Interviewer: The target is protein adenylyltransferase, with this sequence: MEVGTESSREKKELNTTLQTIKDLREQIRREYKAEIVGIFGSYARGEQKESSDLDILVKFLDRATLFDFVGLGDFLEEKLHVKVDIVSERAVRPELKEQIFQEVIAV

The starting minibinder is: MNLSIKELKKEIAEILKDYFEDQDFYFGEQFEEQAETLSDEEFLVVIKSAIRYSNKKDKRIKEAKKLFKQFEKLVNQ

A model of the two together, with the target as the first chain:
Amino acid sequence: MEVGTESSREKKELNTTLQTIKDLREQIRREYKAEIVGIFGSYARGEQKESSDLDILVKFLDRATLFDFVGLGDFLEEKLHVKVDIVSERAVRPELKEQIFQEVIAV
Amino acid sequence: MNLSIKELKKEIAEILKDYFEDQDFYFGEQFEEQAETLSDEEFLVVIKSAIRYSNKKDKRIKEAKKLFKQFEKLVNQ
């Protein structure tokens, strides 16, 4: 009888995702003028479903362009094998900022 | 009565420029310039991706997606 817990496997998969993003930090900054702040939303709360997008909080550096935004999305989906939703840190409304940063899992 | 490819590109670009400027991104200005210089095929690829990675609940993204479907139909016919 081979029974693994789903909670343990899900936590390992999340940790692998976070580590992959950490490993790519310098490339992401260099190639897409972006710094990944962390993940939030359903993935950070452990409530994600198969169809859930990975919500990624990003700080775009000066002179980031549309190509950087699109390129980062393509790159992350390729490396992480999940759908992503990119949210700029500067676009977070002030009244929601505290709530999001309380749940964000930093990378 | 139907919008041309050029008119659709202009309308989509204006909507997305407003969306990204509301996000306080630098590439709002550069997006407008790039939209004017993109070929129809380049526009199709870039804009599809920009909509895909953006807030799908925002009314501007919903409107842009509707216009993009019309654009895509004309380019791919």
């Amino acid at each position: 009888m081979e029974v693994g817990t789903e909670s343990s496997r899900e936590k390992k998969e999340l940790n692998t995702t976070l580590q992959t993003i950490k490993d790519l930090r310098e490339q992401i900054r260099r190639e897409y003028k972006a710094e990944i702040v962390g993940i939030f939303g359903s993935y950070a709360r452990g409530e994600q479903k198969e169809s859930s997008d990975l919500d990624i909080l990003v700080k775009f550096l000066d002179r980031a362009t549309l190509f950087d935004f699109v390129g980062l999305g393509d790159f992350l989906e390729e490396k992480l094998h999940v759908k992503v939703d990119i949210v700029s840190e500067r676009a977070v409304r002030p009244e929601l900022k505290e709530q999001i940063f309380q749940e964000v899992i930093a990378v | 009565m139907n919008l041309s490819i050029k008119e659709l590109k202009k309308e989509i670009a204006e909507i997305l420029k407003d969306y990204f400027e509301d996000q306080d991104f630098y590439f709002g200005e550069q997006f407008e310039e790039q939209a004017e210089t993109l070929s129809d095929e380049e526009f199709l690829v870039v804009i599809k991706s920009a909509i895909r990675y953006s807030n799908k609940k925002d009314k501007r993204i919903k409107e842009a997606k509707k216009l993009f479907k019309q654009f895509e139909k004309l380019v791919n016919q």

All structures and effects on binding here are computed predictions, plausible but unmeasured.

What happens with F27A+Y53F in the binder?

Designer: It is predicted to bind worse, so the start remains our template, the design we build on. There, F27 in helix 2 rests against target T65, L66 and F69, while Y53 in helix 3 hydrogen-bonds to target D74. The swaps remove a ring and a hydroxyl, respectively. Either loss could matter, and the variant cannot be placed reliably.

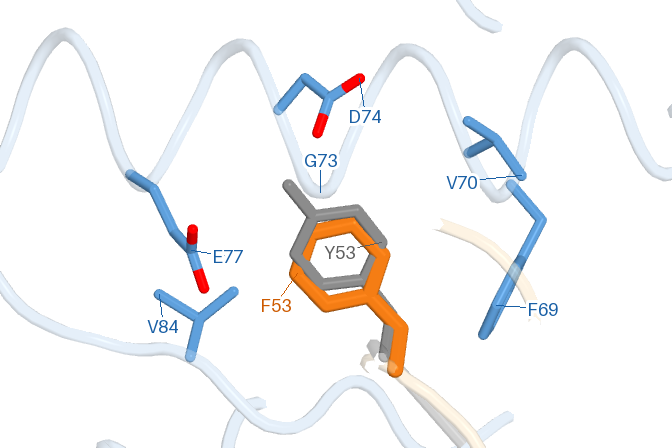
Binder Y53F near target F69, G73, D74 and E77, with the old side chain gray, the new one orange and target residues blue. In every panel, a dashed line is a polar contact in that particular model; the discussion ignores those that don't recur across predictions.

Interviewer: What about V46L, in helix 3?

Designer: It is predicted to bind far better and becomes the template. Both side chains touch target L66, but the longer leucine may fit that hydrophobic surface more snugly. Elsewhere, binder Q30 gains a hydrogen bond to the target's L66 backbone and binder K56 a salt bridge to target D85, although binder D24 loses its bridge to target R90.

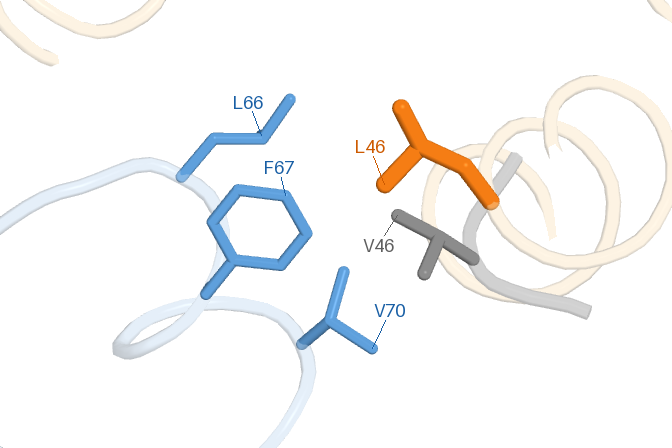
Binder V46L beside target L66, F67 and V70.

Interviewer: How does D22E in helix 1 fare?

Designer: It underperforms in silico. Binder D22 shares a backbone hydrogen bond with target A91, whereas glutamate only grazes target R90, A91 and R93. The charge is unchanged, so the extra length may disturb the local backbone fit.

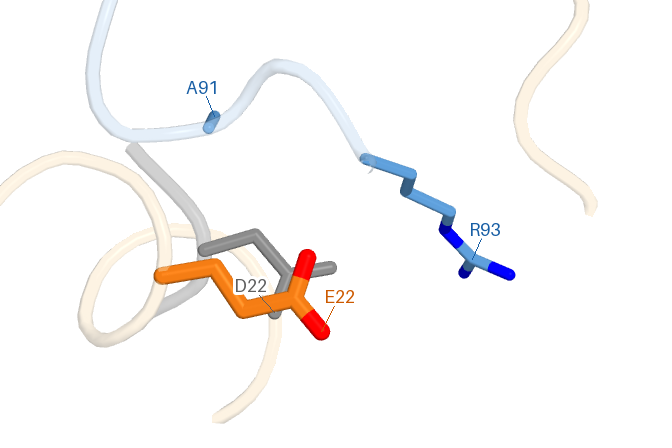
Binder D22E with target A91 and R93.

Interviewer: And K56N, in the loop after helix 3?

Designer: That is a far poorer predicted binder. The template's lysine forms salt bridges with target D53 and D85, which a short, neutral asparagine cannot do. That is the likely cause, though there is no dependable model of the new complex.

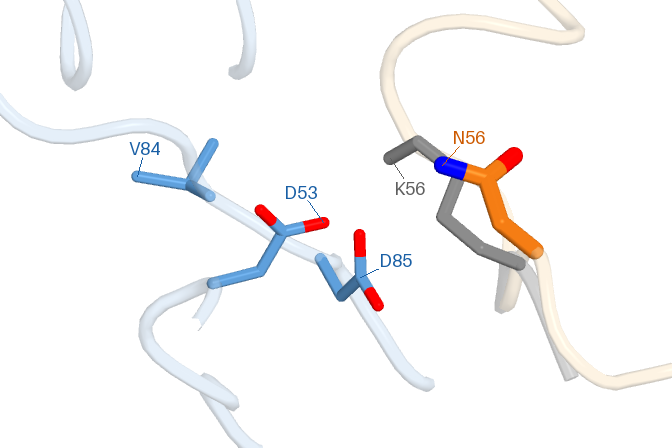
Binder K56N, overlaid on the template's pose, with target D53, V84 and D85.

Interviewer: What does A50F do in helix 3?

Designer: Predicted binding gets much worse. The alanine sits just within reach of target F69 and V70, so there may be too little room for a ring. How the variant would dock is uncertain.

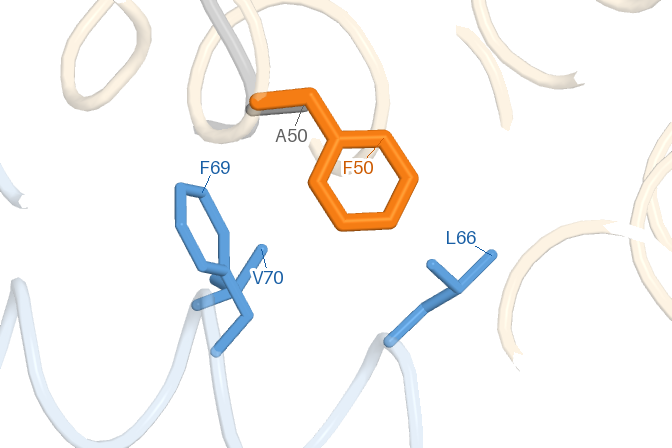
Binder A50F beside target L66, F69 and V70.

Interviewer: What about Y53N?

Designer: It underperforms badly in silico. Binder Y53 lies against target F69, G73, D74, E77 and V84, hydrogen-bonds to D74, and pairs backbones with I86. Asparagine is probably too small to cover that surface and reach D74, though its own placement is unresolved.

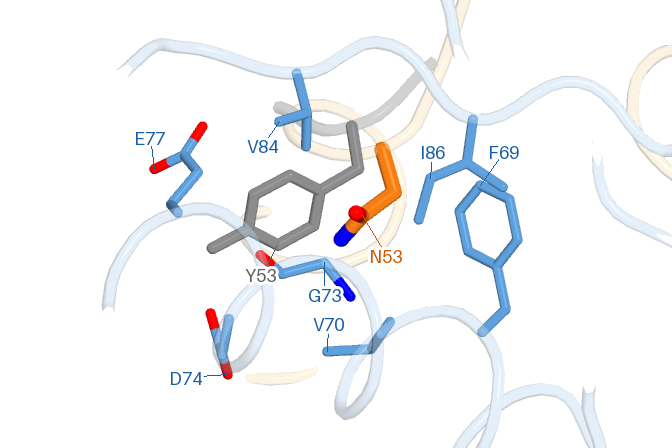
Binder Y53N, overlaid on the template's pose, with target F69, D74, V84 and I86.

Interviewer: And F25V, in helix 2?

Designer: Predicted binding is about the same, so the template stays. Binder F25 only brushes target R90, while valine settles against target F60, T65 and F69. Meanwhile, binder F27 loses target F60 and A64, and binder D22 loses its backbone hydrogen bond, so gains and losses may cancel.

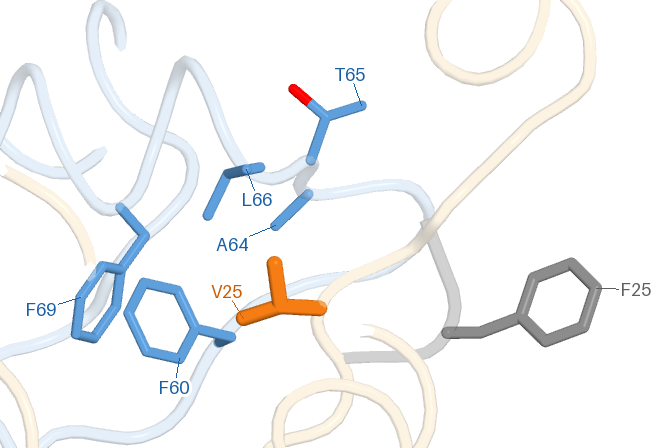
Binder F25V, with the template overlaid on the new pose, near target F60, T65 and F69.

Interviewer: How does I5K+F27S compare?

Designer: It is a poorer predicted binder. Binder F27 covers target F60, A64, T65, L66 and F69, while serine makes no lasting contact, and binder Q30 loses its hold too. Losing that hydrophobic cover is a plausible cause. Binder position 5, in helix 1, has no stable target contact either way, but its swap could affect the fold.

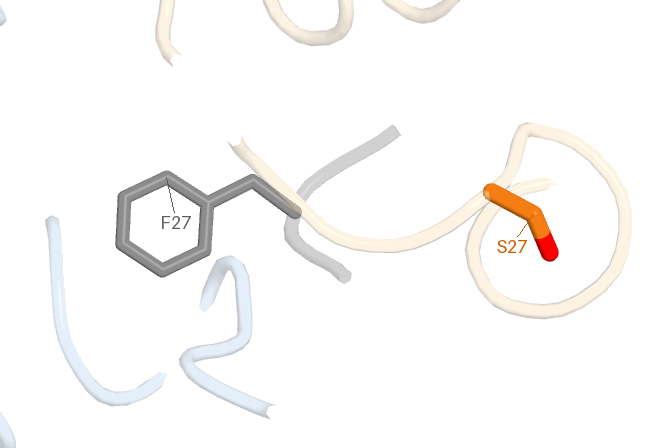
Binder F27S, with the template overlaid on the new pose and no target residue close enough to draw.

Interviewer: What about Y26N+F27I, both in helix 2?

Designer: This pair outperforms the template in silico and is carried forward. Isoleucine keeps target F60, A64, T65 and L66, giving up F69, which suggests binder position 27 can use hydrophobic bulk without a ring. Binder residue 26 only skims target A64 before and after. The contacts don't explain the gain, and neither swap can take sole credit.

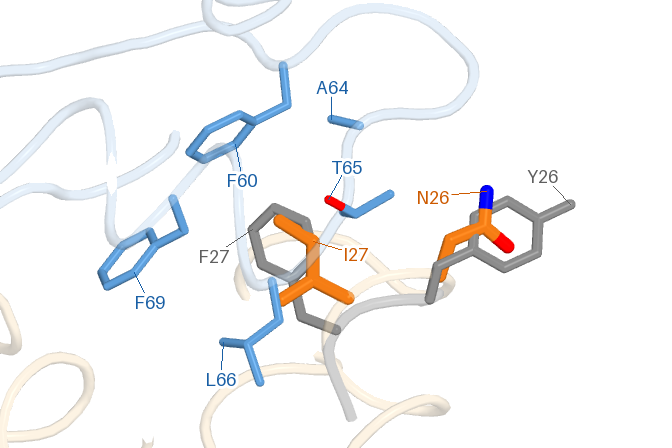
Binder Y26N+F27I with target F60, A64, T65, L66 and F69.

Interviewer: What comes of A50F+K56R?

Designer: It is predicted to bind far worse. Binder F50 now presses on target L66, F69 and V70, but since A50F also does poorly alone, those contacts may reflect crowding. Binder R56 keeps the salt bridge to target D53, loses D85 and approaches the target's positive K83, which could add repulsion.

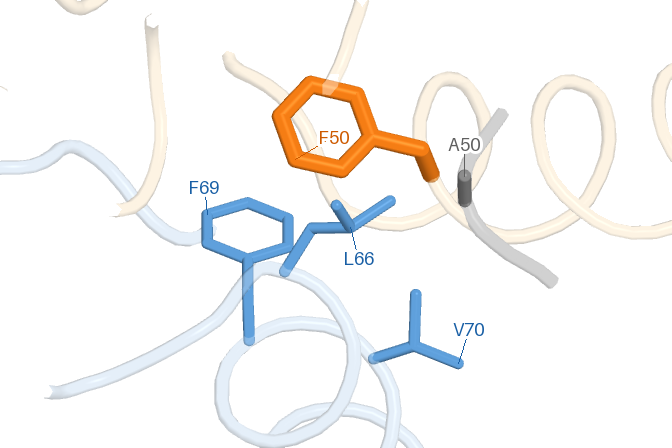
Binder A50F with target L66, F69 and V70.

Interviewer: The next step is F20W+Q23L+I27Q+L46F. How does it do?

Designer: It is a much poorer predicted binder. In helix 1, binder W20 adds contact with target L66, but L23 trades hydrogen bonds with target S88 for contact with A91. Binder Q27 hydrogen-bonds to the target's A64 backbone but leaves F60 and L66, while binder F46 adds target V70. The larger rings apparently fail to offset the losses, though no swap is isolated.

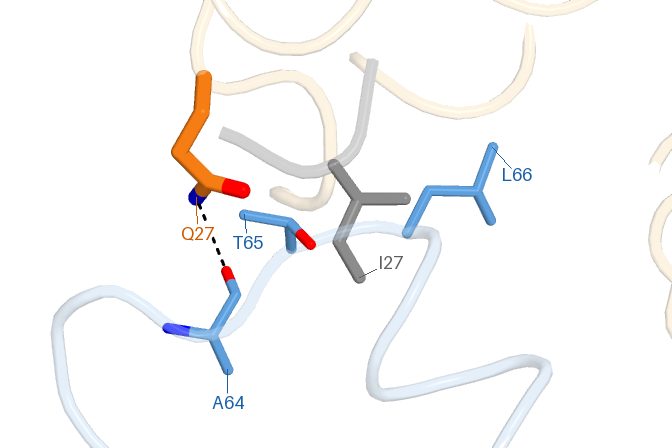
Binder I27Q, with the template overlaid on the new pose, near target A64, T65 and L66.

Interviewer: And D22R?

Designer: It is predicted to bind worse. The backbone of binder D22 hydrogen-bonds to target R90 and A91, whereas arginine hardly meets them. A positive charge beside R90 may be unwelcome, but glutamate also does worse here, so aspartate's compact shape may be what counts.

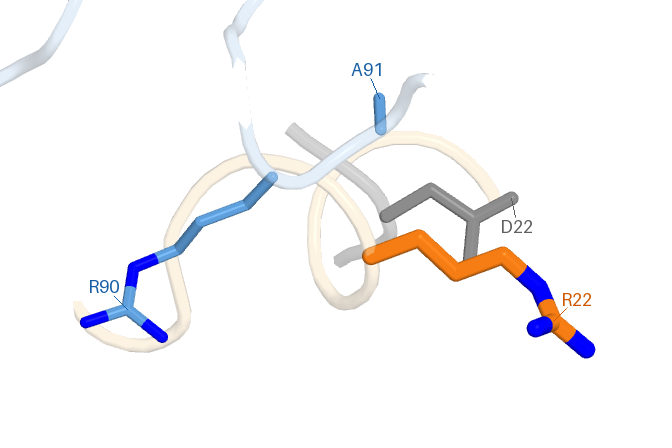
Binder D22R beside target R90 and A91.

Interviewer: How about L46M+Y53Q?

Designer: It underperforms by a wide margin in silico, with no trustworthy docking arrangement. Binder L46 sits against target L66 and F67, and binder Y53 spans target F69 to V84. Both replacements are more flexible and may hold those surfaces less well, but their effects can't be separated.

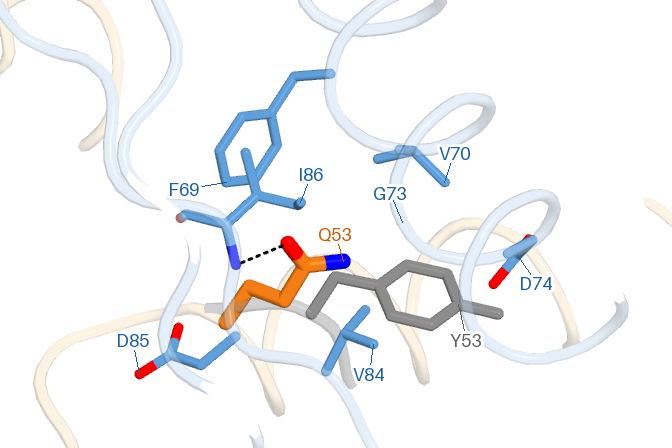
Binder Y53Q near target F69, D74, V84 and I86.

Interviewer: What does D24G+Y53F give?

Designer: A far poorer predicted binder. Binder F53 keeps the ring's packing and the backbone bond to target I86 but, lacking a hydroxyl, loses the hydrogen bonds to target D74. In the binder's loop, G24 gives up aspartate's contact with target F60 and may add flexibility. Either change could contribute.

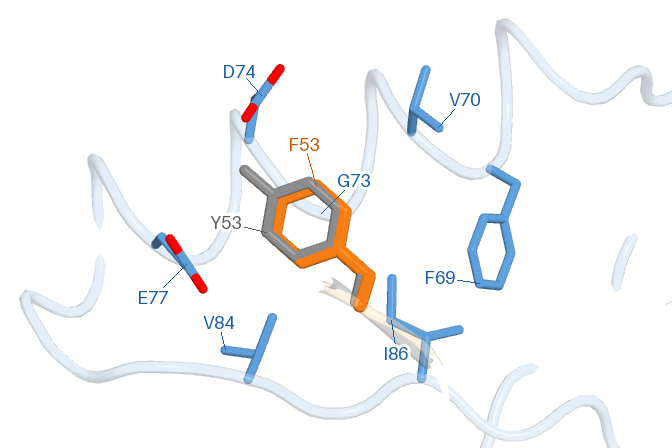
Binder Y53F with target F69, D74, E77 and I86.

Interviewer: And F20L+Q30L+F31L+Q34N?

Designer: It is predicted to bind much worse. In the template, F20 touches target F69, while Q30, F31 and Q34 line helix 2 against target T65, L66 and F67. The swaps remove two rings and the amide that bonds to the target's L66 backbone. With the new complex unresolved, I can't say which matters most.

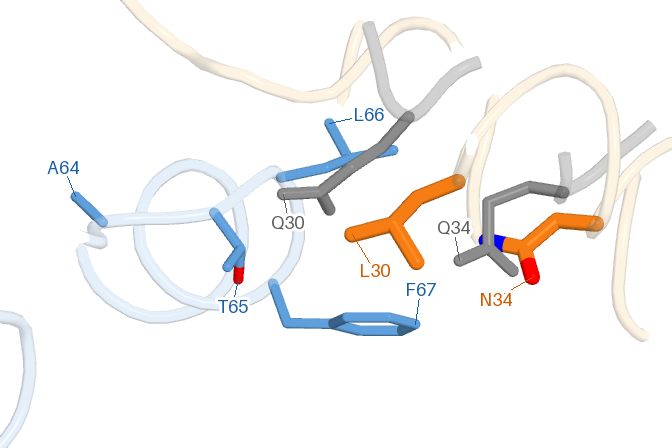
Binder Q30L+Q34N near target A64, T65, L66 and F67.

Interviewer: What about E21K+Q34L+V45R+Y53H?

Designer: It is predicted to bind better and becomes the template. Binder H53 still lies against target F69, G73 and E77, keeps the hydrogen bonds to D74 and I86, and adds one to the V84 backbone. Binder L34 touches target L66 as well as F67, suiting that hydrophobic patch. Binder K21 loses a backbone bond to target R90, and position 45 has no lasting contact either way. Elsewhere, binder S49 gains a hydrogen bond to target D74, and binder D24 a salt bridge to target R90. The credit belongs to the swaps as a group.

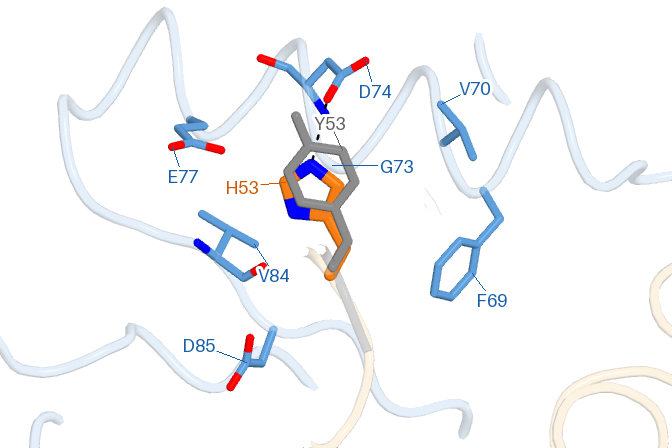
Binder Y53H with target F69, G73, D74, E77 and V84.

Interviewer: How does D22T+H53D fare?

Designer: It underperforms heavily in silico and can't be positioned with confidence. Binder D22 now has only glancing contact with target R90 and A91, so I suspect the other swap, which replaces a ring with a negative charge near the target's acidic D74 and E77. The pair doesn't prove that.

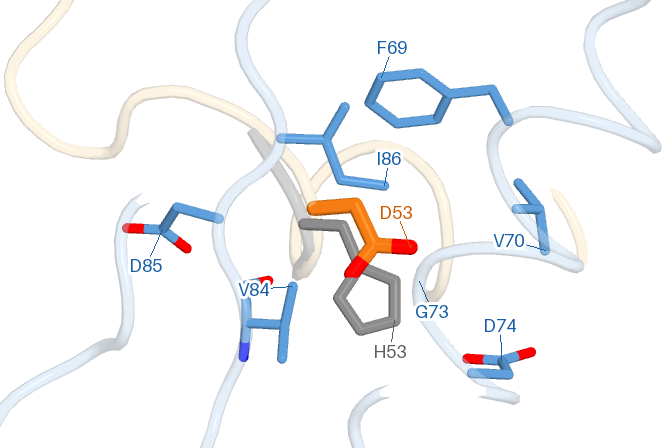
Binder H53D, overlaid on the template's pose, with target F69, D74, V84 and D85.

Interviewer: And S54R, in the loop after helix 3?

Designer: Predicted binding is far worse. The small serine lies at the edge of contact with target F69 and D85. Arginine might seem a good partner for D85, but may be too bulky here. There is no reliable structure to confirm that.

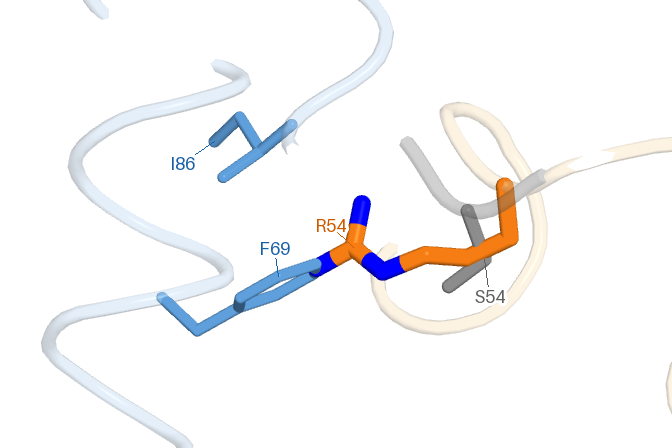
Binder S54R, overlaid on the template's pose, with target F69 and I86.

Interviewer: Which design ranks highest overall?

Designer: The one carrying E21K+Y26N+F27I+Q34L+V45R+V46L+Y53H. It is predicted to bind far better than the start, with a confidently modelled interface. Its sequence is: MNLSIKELKKEIAEILKDYFKDQDFNIGEQFEELAETLSDEEFLRLIKSAIRHSNKKDKRIKEAKKLFKQFEKLVNQ

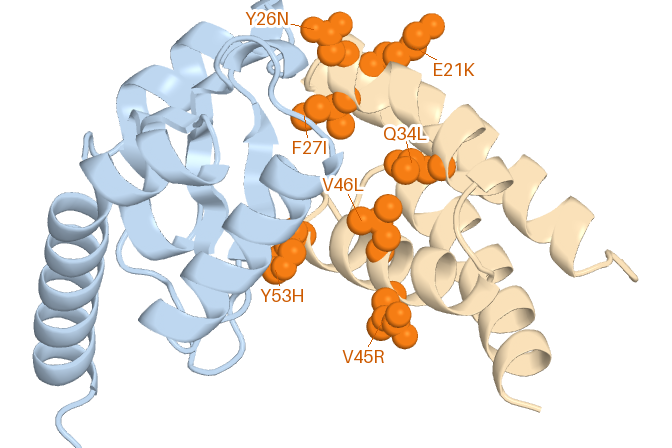
The whole final complex, with the target pale blue, the binder pale orange and side chains that differ from the start as orange spheres.

Interviewer: So what does this target want from a binder?

Designer: The predictions favor hydrophobic cover over target L66, F67, F69 and V70, supplied by binder F20, I27, F31, L34 and L46. Leucine at 46 has the clearest support, because that swap is isolated. At binder position 53, they favor a ring that can also hydrogen-bond to target D74, either histidine or tyrosine.

Polar contacts surround this core in the model. Binder Q23, Q30 and S49 hydrogen-bond to target S88, L66 and D74, respectively, while binder D24, R52 and K56 form salt bridges with target R90, E77 and D53.

On the binder, the predictions also favor keeping aspartate at 22 and lysine at 56. They argue against bulky side chains at 50 and 54, against losing the ring or its hydrogen bonding at 53, and, less certainly, against tiny or polar residues at 27.